# Side-chain changes in a minibinder for a polyketide cyclase family protein

The target was a protein annotated as polyketide cyclase / dehydrase and lipid transport.

Target sequence: MWSVEVTGECSATPAQVFGVLAEPEKWSEWNKGVLRIEMHGPFRAGTTAVMVLPDSTRLPFRFGWVEAGKGFEDVTEVPDAGVVVRVRHALSPTERGTRITYRCEVDGPEPVAREVGALVTSDFADVIAALGLRAEQLGK

Starting binder sequence: MPEYMRQVIILLFGYVETKEEILAVLKKAVKILEENKKGNEPLVDKLIEKLKEGIEEIDAMKSDEEAQEKYREVFPEALVLISKILENQ

Predicted structure:
């Protein structure tokens, strides 16, 4: 099991940040790592979706859990490689707004799991900052 | 790990359905590897060879289903080679 956690803070409330996260169809408006999200149902636990990357690579995934105002988990499974990637997106209140925490856990063969995890998490600081800014702008 | 190898890993993990999509992914992976490998890297050469063999076999197939079945054989073999390349980093 490989894991990394990255945090950032913003002045929007947890509900405001969650409101941005709860519209996956709009993630491409602030998350440069996403060309689009193709949702196969409502934003809730068990719903499947496809993340389309800017190079058009298609990554099917599902939502593991969704808790309004608190966050969600996405799960990407690649069974032929024995790899499972879980990304938890957690929100907690602070005196000044919200702490945003992205945690990635990768199950798989250790060298591959480590490099996949490094790849997935390489933009987390930038994505968290963009999420915070988006939530702050919409909350005005 | 070199950035180009990360690109190859993501590309190979992408979802594909048709023979044409499978061939496009494999050909793009080969192109990235050939353009970025350093001189004497025998495991990278072996990975390129395995992917090229897969391209030839899949190109000869007449249906998406046959191509998908062959890709499921090629993909794990490519991952073994990638894993060995990463262990030597």
């Amino acid at each position: 099991m490989w894991s990394v956690e990255v945090t950032g803070e913003c002045s929007a409330t947890p509900a405001q940040v969650f409101g941005v996260l709860a519209e996956p169809e709009k993630w491409s408006e602030w998350n440069k790592g996403v060309l689009r999200i193709e949702m196969h149902g409502p934003f809730r636990a068990g719903t499947t979706a496809v993340m389309v990357l800017p190079d058009s690579t298609r990554l099917p995934f599902r939502f593991g859990w969704v808790e309004a105002g608190k966050g969600f988990e996405d799960v990407t499974e690649v069974p032929d490689a024995g790899v499972v990637v879980r990304v938890r997106h957690a929100l907690s209140p602070t005196e000044r707004g919200t702490r945003i925490t992205y945690r990635c856990e990768v199950d798989g063969p250790e060298p591959v799991a480590r490099e996949v995890g490094a790849l997935v998490t390489s933009d987390f600081a930038d994505v968290i900052a963009a999420l915070g800014l988006r939530a702050e702008q919409l909350g005005k | 790990m070199p950035e180009y190898m990360r690109q190859v890993i993501i590309l190979l993990f992408g979802y594909v359905e048709t023979k044409e999509e499978i061939l496009a992914v494999l050909k793009k992976a080969v192109k990235i590897l050939e353009e970025n490998k350093k001189g004497n890297e025998p495991l990278v050469d072996k990975l390129i060879e395995k992917l090229k063999e897969g391209i030839e076999e899949i190109d000869a197939m007449k249906s998406d289903e046959e191509a998908q079945e062959k890709y499921r054989e090629v993909f794990p073999e490519a991952l073994v080679l990638i894993s060995k390349i990463l262990e030597n980093q």

All structures and binding effects here were computed, and none was measured.

## Helices 1 and 4 against the target helix

The first mutant put phenylalanine in place of Leu79, a residue of binder helix 4 that lay against the target's Ala81. The predicted effect on binding, judged against the starting design, was an improvement. Phe79 kept the Ala81 contact and also reached target Val112, so the larger ring probably covered more of this nonpolar surface. The change was carried forward.

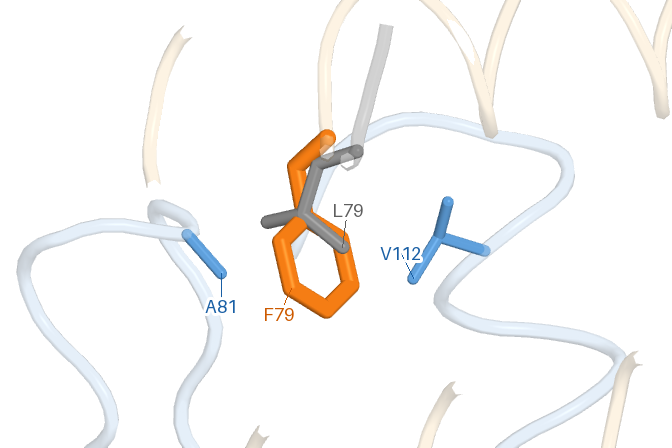
Phenylalanine (orange) in place of Leu79 (gray), with target Ala81 and Val112 in blue. These views use one predicted model apiece and draw its polar contacts as dashes; the discussion ignores those that don't recur across predictions.

Next came lysine in place of Ile9, which sat on binder helix 1 and only grazed target Glu115 and Val116. With this change, recognition of the target was predicted to improve greatly. Lys9 formed a salt bridge with Glu115, hydrogen-bonded to its backbone, and lay along both it and target Leu119. Lysine seemed well suited to an acid beside a leucine, offering a positive tip on a nonpolar stem. Elsewhere, binder Ile10, Phe13 and Ser83 gained contacts with target Thr57, Leu119 and Pro111, respectively. Lys9 was kept.

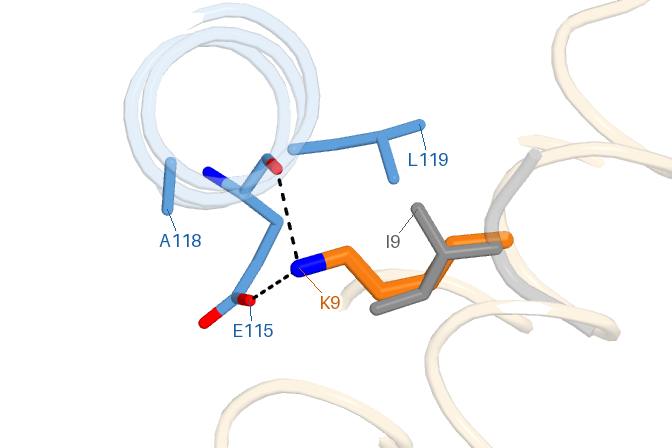
Lysine in place of Ile9 beside target Glu115, Ala118 and Leu119, with the old binder laid onto the new pose.

Threonine was then tried in place of Phe79, whose ring now rested on target Val112 and Glu115. When this was modeled, the complex was strongly destabilized. The mutant could not be placed reliably on the target, so its contacts were unknown. The order of phenylalanine over leucine, with threonine failing badly, suggested a need for hydrophobic bulk. Phe79 stayed.

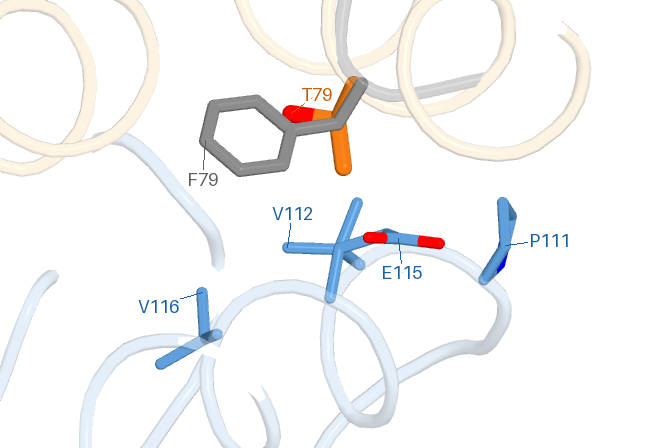
Threonine in place of Phe79, laid onto the earlier design's pose, with target Pro111, Val112, Glu115 and Val116.

## Along the target strand at Thr57

Alanine went in place of Ile10, a helix 1 residue that touched both target Thr57 and Leu119. In the prediction, this binder fell far short of the best design so far. Ala10 hardly reached either partner, presumably because a methyl group was too short to bridge the target's strand and helix. Ile10 was retained.

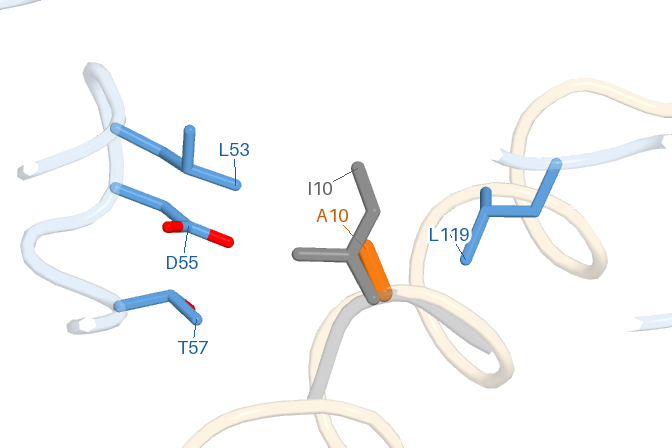
Alanine in place of Ile10, with target Leu53, Asp55, Thr57 and Leu119.

In the loop after helix 1, serine was put in place of Gly14, which skimmed target Thr57, Arg58 and Leu59. For this mutant, predicted affinity fell sharply, and the change was dropped. Ser14 made the same faint contacts, which left the loss unexplained. One possibility was that the loop needed a backbone conformation favorable to glycine, since the binder's neighboring Tyr15 made a backbone hydrogen bond with target Arg58.

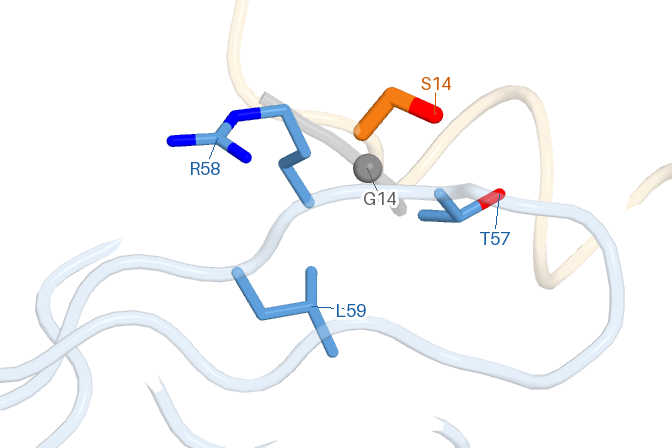
Serine in place of Gly14, with target Thr57, Arg58 and Leu59.

## Helix 4, from target Glu115 to the Asp80 loop

Threonine in place of Leu86 altered a spot near the end of helix 4 that had only glancing contact with target Glu115. The prediction suggested a binder about as potent as the best design so far. Thr86 was just as marginal a neighbor of Glu115, consistent with a position at the rim of the interface. It was not adopted.

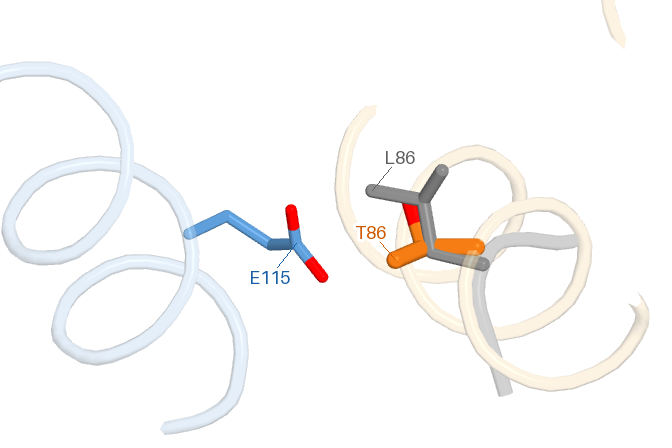
Threonine in place of Leu86, with target Glu115.

Earlier in the same helix, leucine went in place of Phe75, which leaned on the target's loop residues Asp80 and Ala81. The computed effect on binding was an improvement. Leu75 held the same partners, while binder Gln68 gained a hydrogen bond to target Asp80, and binder Phe13 and Phe79 reached target Val85 and Val116, respectively. The smaller side chain may have let the surfaces settle closer together. This became the best design so far.

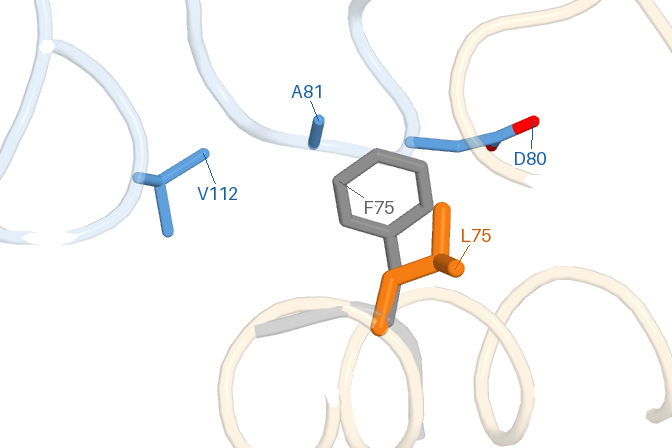
Leucine in place of Phe75, with target Asp80, Ala81 and Val112.

A double mutant on helix 4 had arginine in place of Pro76 and isoleucine in place of Val80. The proline had brushed target Asp80 and Val112, and the valine had sat against target Pro111. With both changes made, recognition was expected to continue essentially unaltered. Arg76 found no lasting partner, Ile80 stayed on Pro111, and binder Leu75 lost target Ala81. Neither new side chain appeared to add anything, although opposing effects could have canceled. Neither was kept.

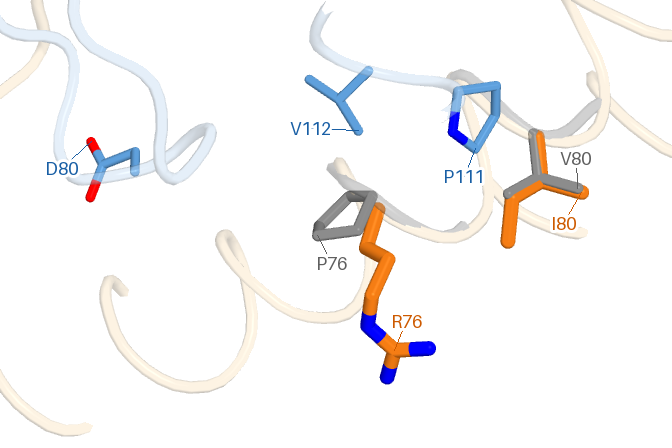
Isoleucine in place of Val80 and arginine in place of Pro76, with target Asp80, Pro111 and Val112.

Another mutant carried lysine in place of both Val16, in the loop after helix 1, and Ile82, on helix 4. These had made only slight contact with target Asp80 and Glu115, respectively. When the pair was modeled, the complex was severely destabilized, and no dependable binding position emerged. A nearby acid was evidently not enough to favor lysine. The original hydrophobic residues may have supported the binder's own fold, but the loss could not be assigned to either change. Both were discarded.

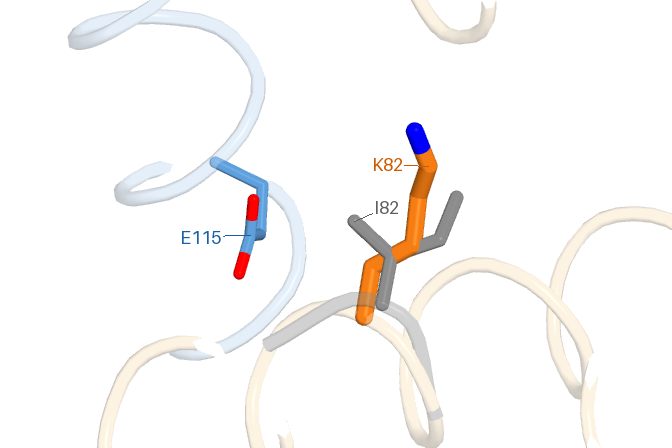
Lysine in place of Ile82, with target Glu115.

Phenylalanine was next put in place of both Leu75, which contacted target Asp80 and Ala81, and Leu86, at the fringe of target Glu115. As computed, this binder greatly underperformed the best design so far. Phe75 touched the same loop residues, and Phe86 had no stable partner. Binder Gln68 lost its hydrogen bond to Asp80, while binder Phe13 and Phe79 lost target Val85 and Val112, respectively. The earlier single change at position 75 suggested that restoring the ring caused part of the loss, but Phe86 was never tested alone. Both leucines stayed.

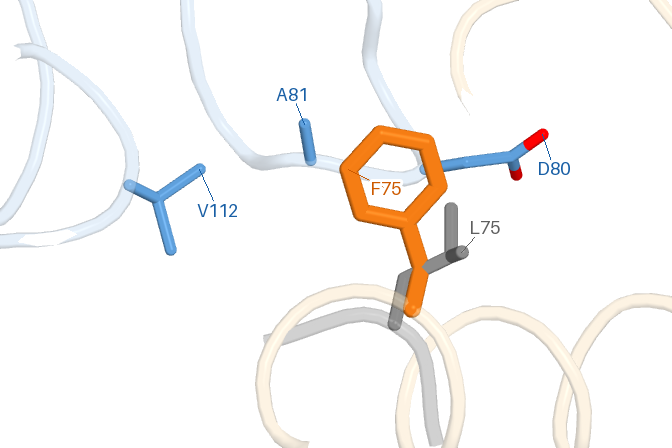
Phenylalanine in place of Leu75, with target Asp80, Ala81 and Val112.

## The patch around target Val78 and its surroundings

At the end of helix 1, phenylalanine went in place of Leu12 and leucine in place of Phe13. Leu12 had no consistent target contact, whereas Phe13 nestled among target Leu59, Val78, Val85, Val116, Leu119 and Val120. For this mutant, predicted affinity rose. Phe12 just reached Val78, Leu13 retained Val78, Val116 and Leu119, and binder Leu75 lost target Ala81. The thinner set of contacts did not explain the gain. Leucine may have fitted with less strain, or Phe12 may have steadied the binder, but their effects were not separated. Both were carried forward.

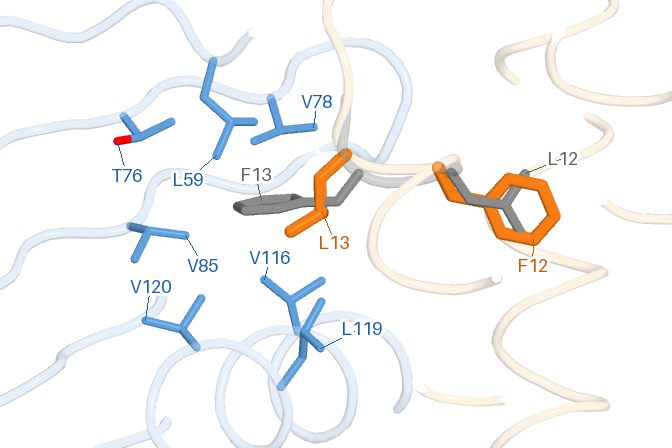
Leucine in place of Phe13 and phenylalanine in place of Leu12, with target residues including Leu59, Val78, Val116 and Leu119.

Alanine was then put in place of both Leu11 and Ser83. Leu11, on helix 1, had grazed target Asp55 and Thr57. Ser83, on helix 4, had lain against target Pro111 and Glu115 and hydrogen-bonded to Arg114 and Glu115. The pair appeared to leave predicted potency about the same. Ala11 still skimmed Thr57, and Ala83 kept the packing without the hydrogen bonds. Binder Lys28 gained a salt bridge with target Asp55 and binder Leu75 regained target Ala81, perhaps compensating. Neither alanine was retained.

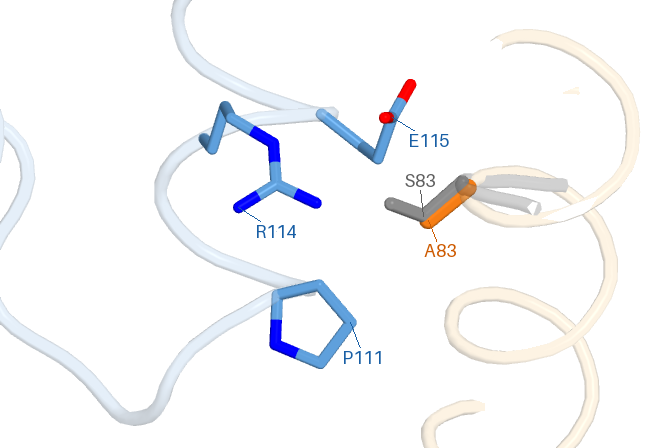
Alanine in place of Ser83, with target Pro111, Arg114 and Glu115.

Methionine in place of Leu13 changed the side chain lying on target Val78, Val116 and Leu119. Judged against the best design so far, the predicted effect was neutral. Met13 exchanged Val78 for target Val120 and kept the others, apparently an even trade of hydrophobic surface. Leu13 remained.

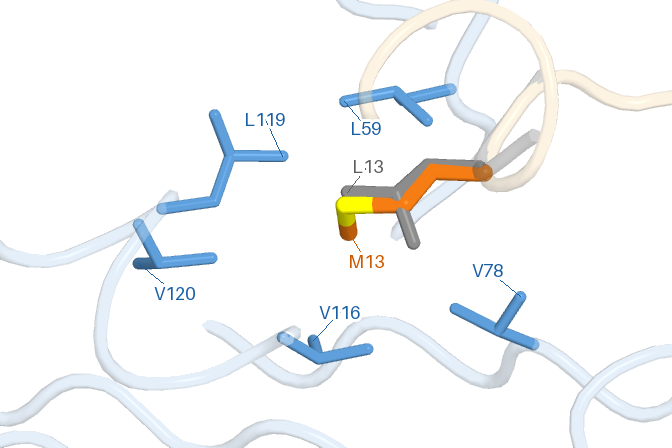
Methionine in place of Leu13, with target Leu59, Val78, Val116, Leu119 and Val120.

## The binder's termini beside the target helix

Glycine went in place of Glu87, which sat at the end of helix 4, just within reach of target Arg114. With that change, recognition was predicted to carry on much as before. Gly87 made no persistent contact, while binder Asn88 gained a backbone hydrogen bond to Arg114. The glutamate had probably contributed little despite the opposite charge nearby. The change was not kept.

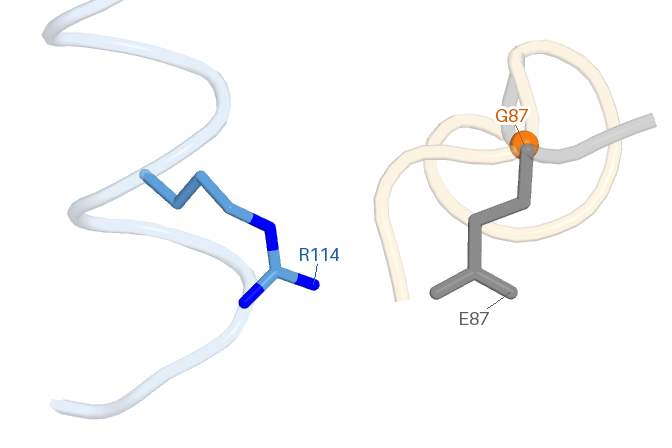
Glycine in place of Glu87, with target Arg114.

At the binder's N terminus, phenylalanine was tried in place of Met1, which rested on target Leu119. The modeled complex was essentially unaffected in stability. Phe1 did not settle on the target, suggesting that this terminal contact was dispensable. Met1 was left as it was.

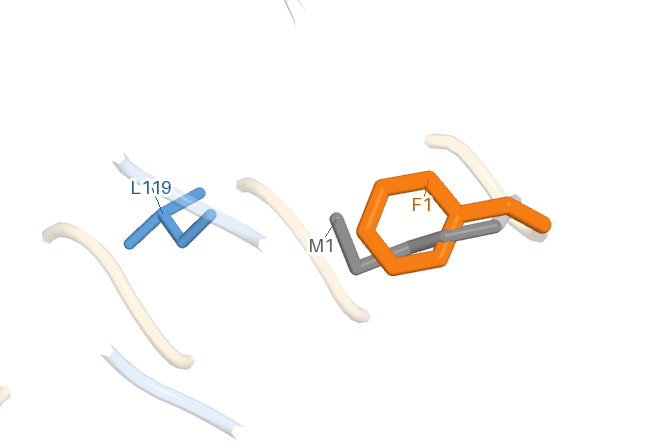
Phenylalanine in place of Met1, with target Leu119.

Asparagine in place of Leu86 revisited the helix 4 position that lightly touched target Glu115. This binder was predicted to perform like the best design so far. Asn86 hydrogen-bonded to Glu115 and binder Ile82 came against that glutamate, but binder Ser83 lost its own hydrogen bond to it. One polar contact seemed simply to have replaced another, and Leu86 stayed.

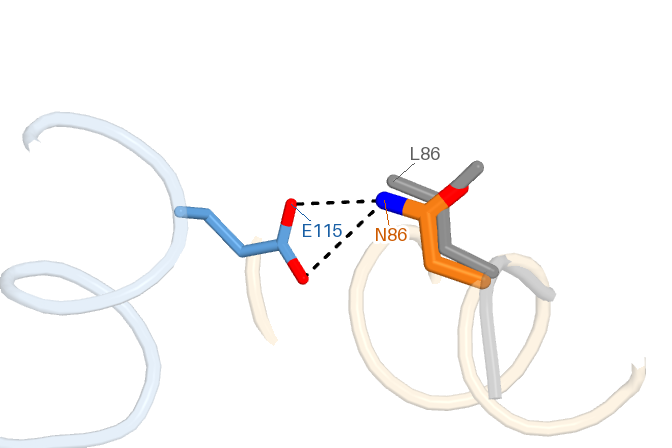
Asparagine in place of Leu86, with target Glu115.

## Across target Val78 and Asp80

Isoleucine in place of Leu13 was combined with lysine in place of Gln68. The leucine, on helix 1, had contacted target Val78, Val116 and Leu119, and the glutamine, on helix 4, had hydrogen-bonded to target Asp80. For this mutant, predicted affinity stayed level. Ile13 added target Leu59 to the leucine's partners, and Lys68 lay against Asp80 and formed a salt bridge with it. An exposed salt bridge may do little more than repay the cost of shedding water, though the two changes were not tested apart. Neither was adopted.

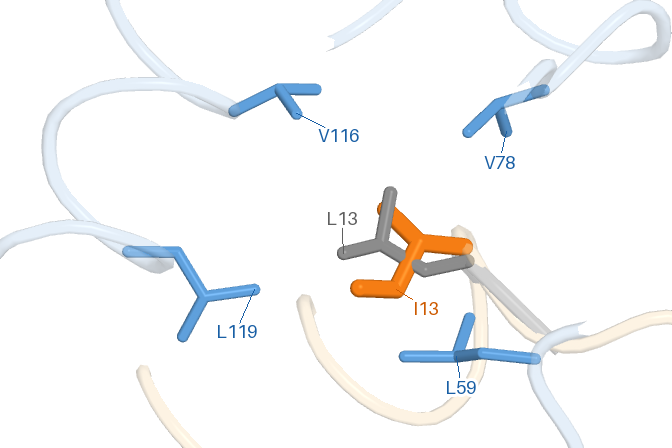
Isoleucine in place of Leu13, with target Leu59, Val78, Val116 and Leu119.

## The whole interface

The best design overall differed from the start by Lys9, Phe12, Leu13, Leu75 and Phe79. It was predicted to bind far better than the starting design, and its interface was modeled with confidence.

Its sequence: MPEYMRQVKILFLGYVETKEEILAVLKKAVKILEENKKGNEPLVDKLIEKLKEGIEEIDAMKSDEEAQEKYREVLPEAFVLISKILENQ

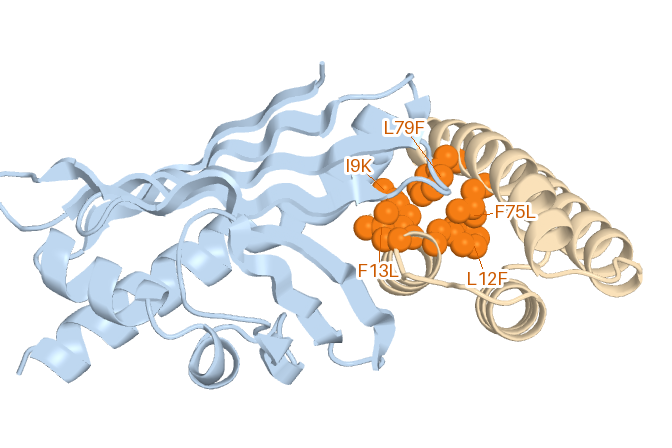
The whole final complex, with the target pale blue, the binder pale orange and the side chains that differ from the start as orange spheres.

The predictions favored a binder that covered the target's nonpolar Val78, Val112, Val116 and Leu119 while engaging the acids beside them. On binder helix 1, that meant lysine at position 9 for target Glu115, the bulk of isoleucine at 10, and a hydrophobic side chain at 13, where leucine and methionine served about equally alongside Phe12. The following loop favored glycine at 14, next to the backbone hydrogen bond from binder Tyr15 to target Arg58.

On helix 4, the predictions favored phenylalanine at 79 against the target helix, but the smaller leucine at 75 against the target loop, where binder Gln68 and Arg72 supplied polar partners for Asp80. Single changes at binder positions 1, 86 and 87 made little difference, and extra hydrogen bonds or salt bridges did not reliably help. The changes to avoid, on these predictions, were threonine at 79, alanine at 10, serine at 14, lysines together at 16 and 82, and phenylalanine at 75, alone or with another at 86.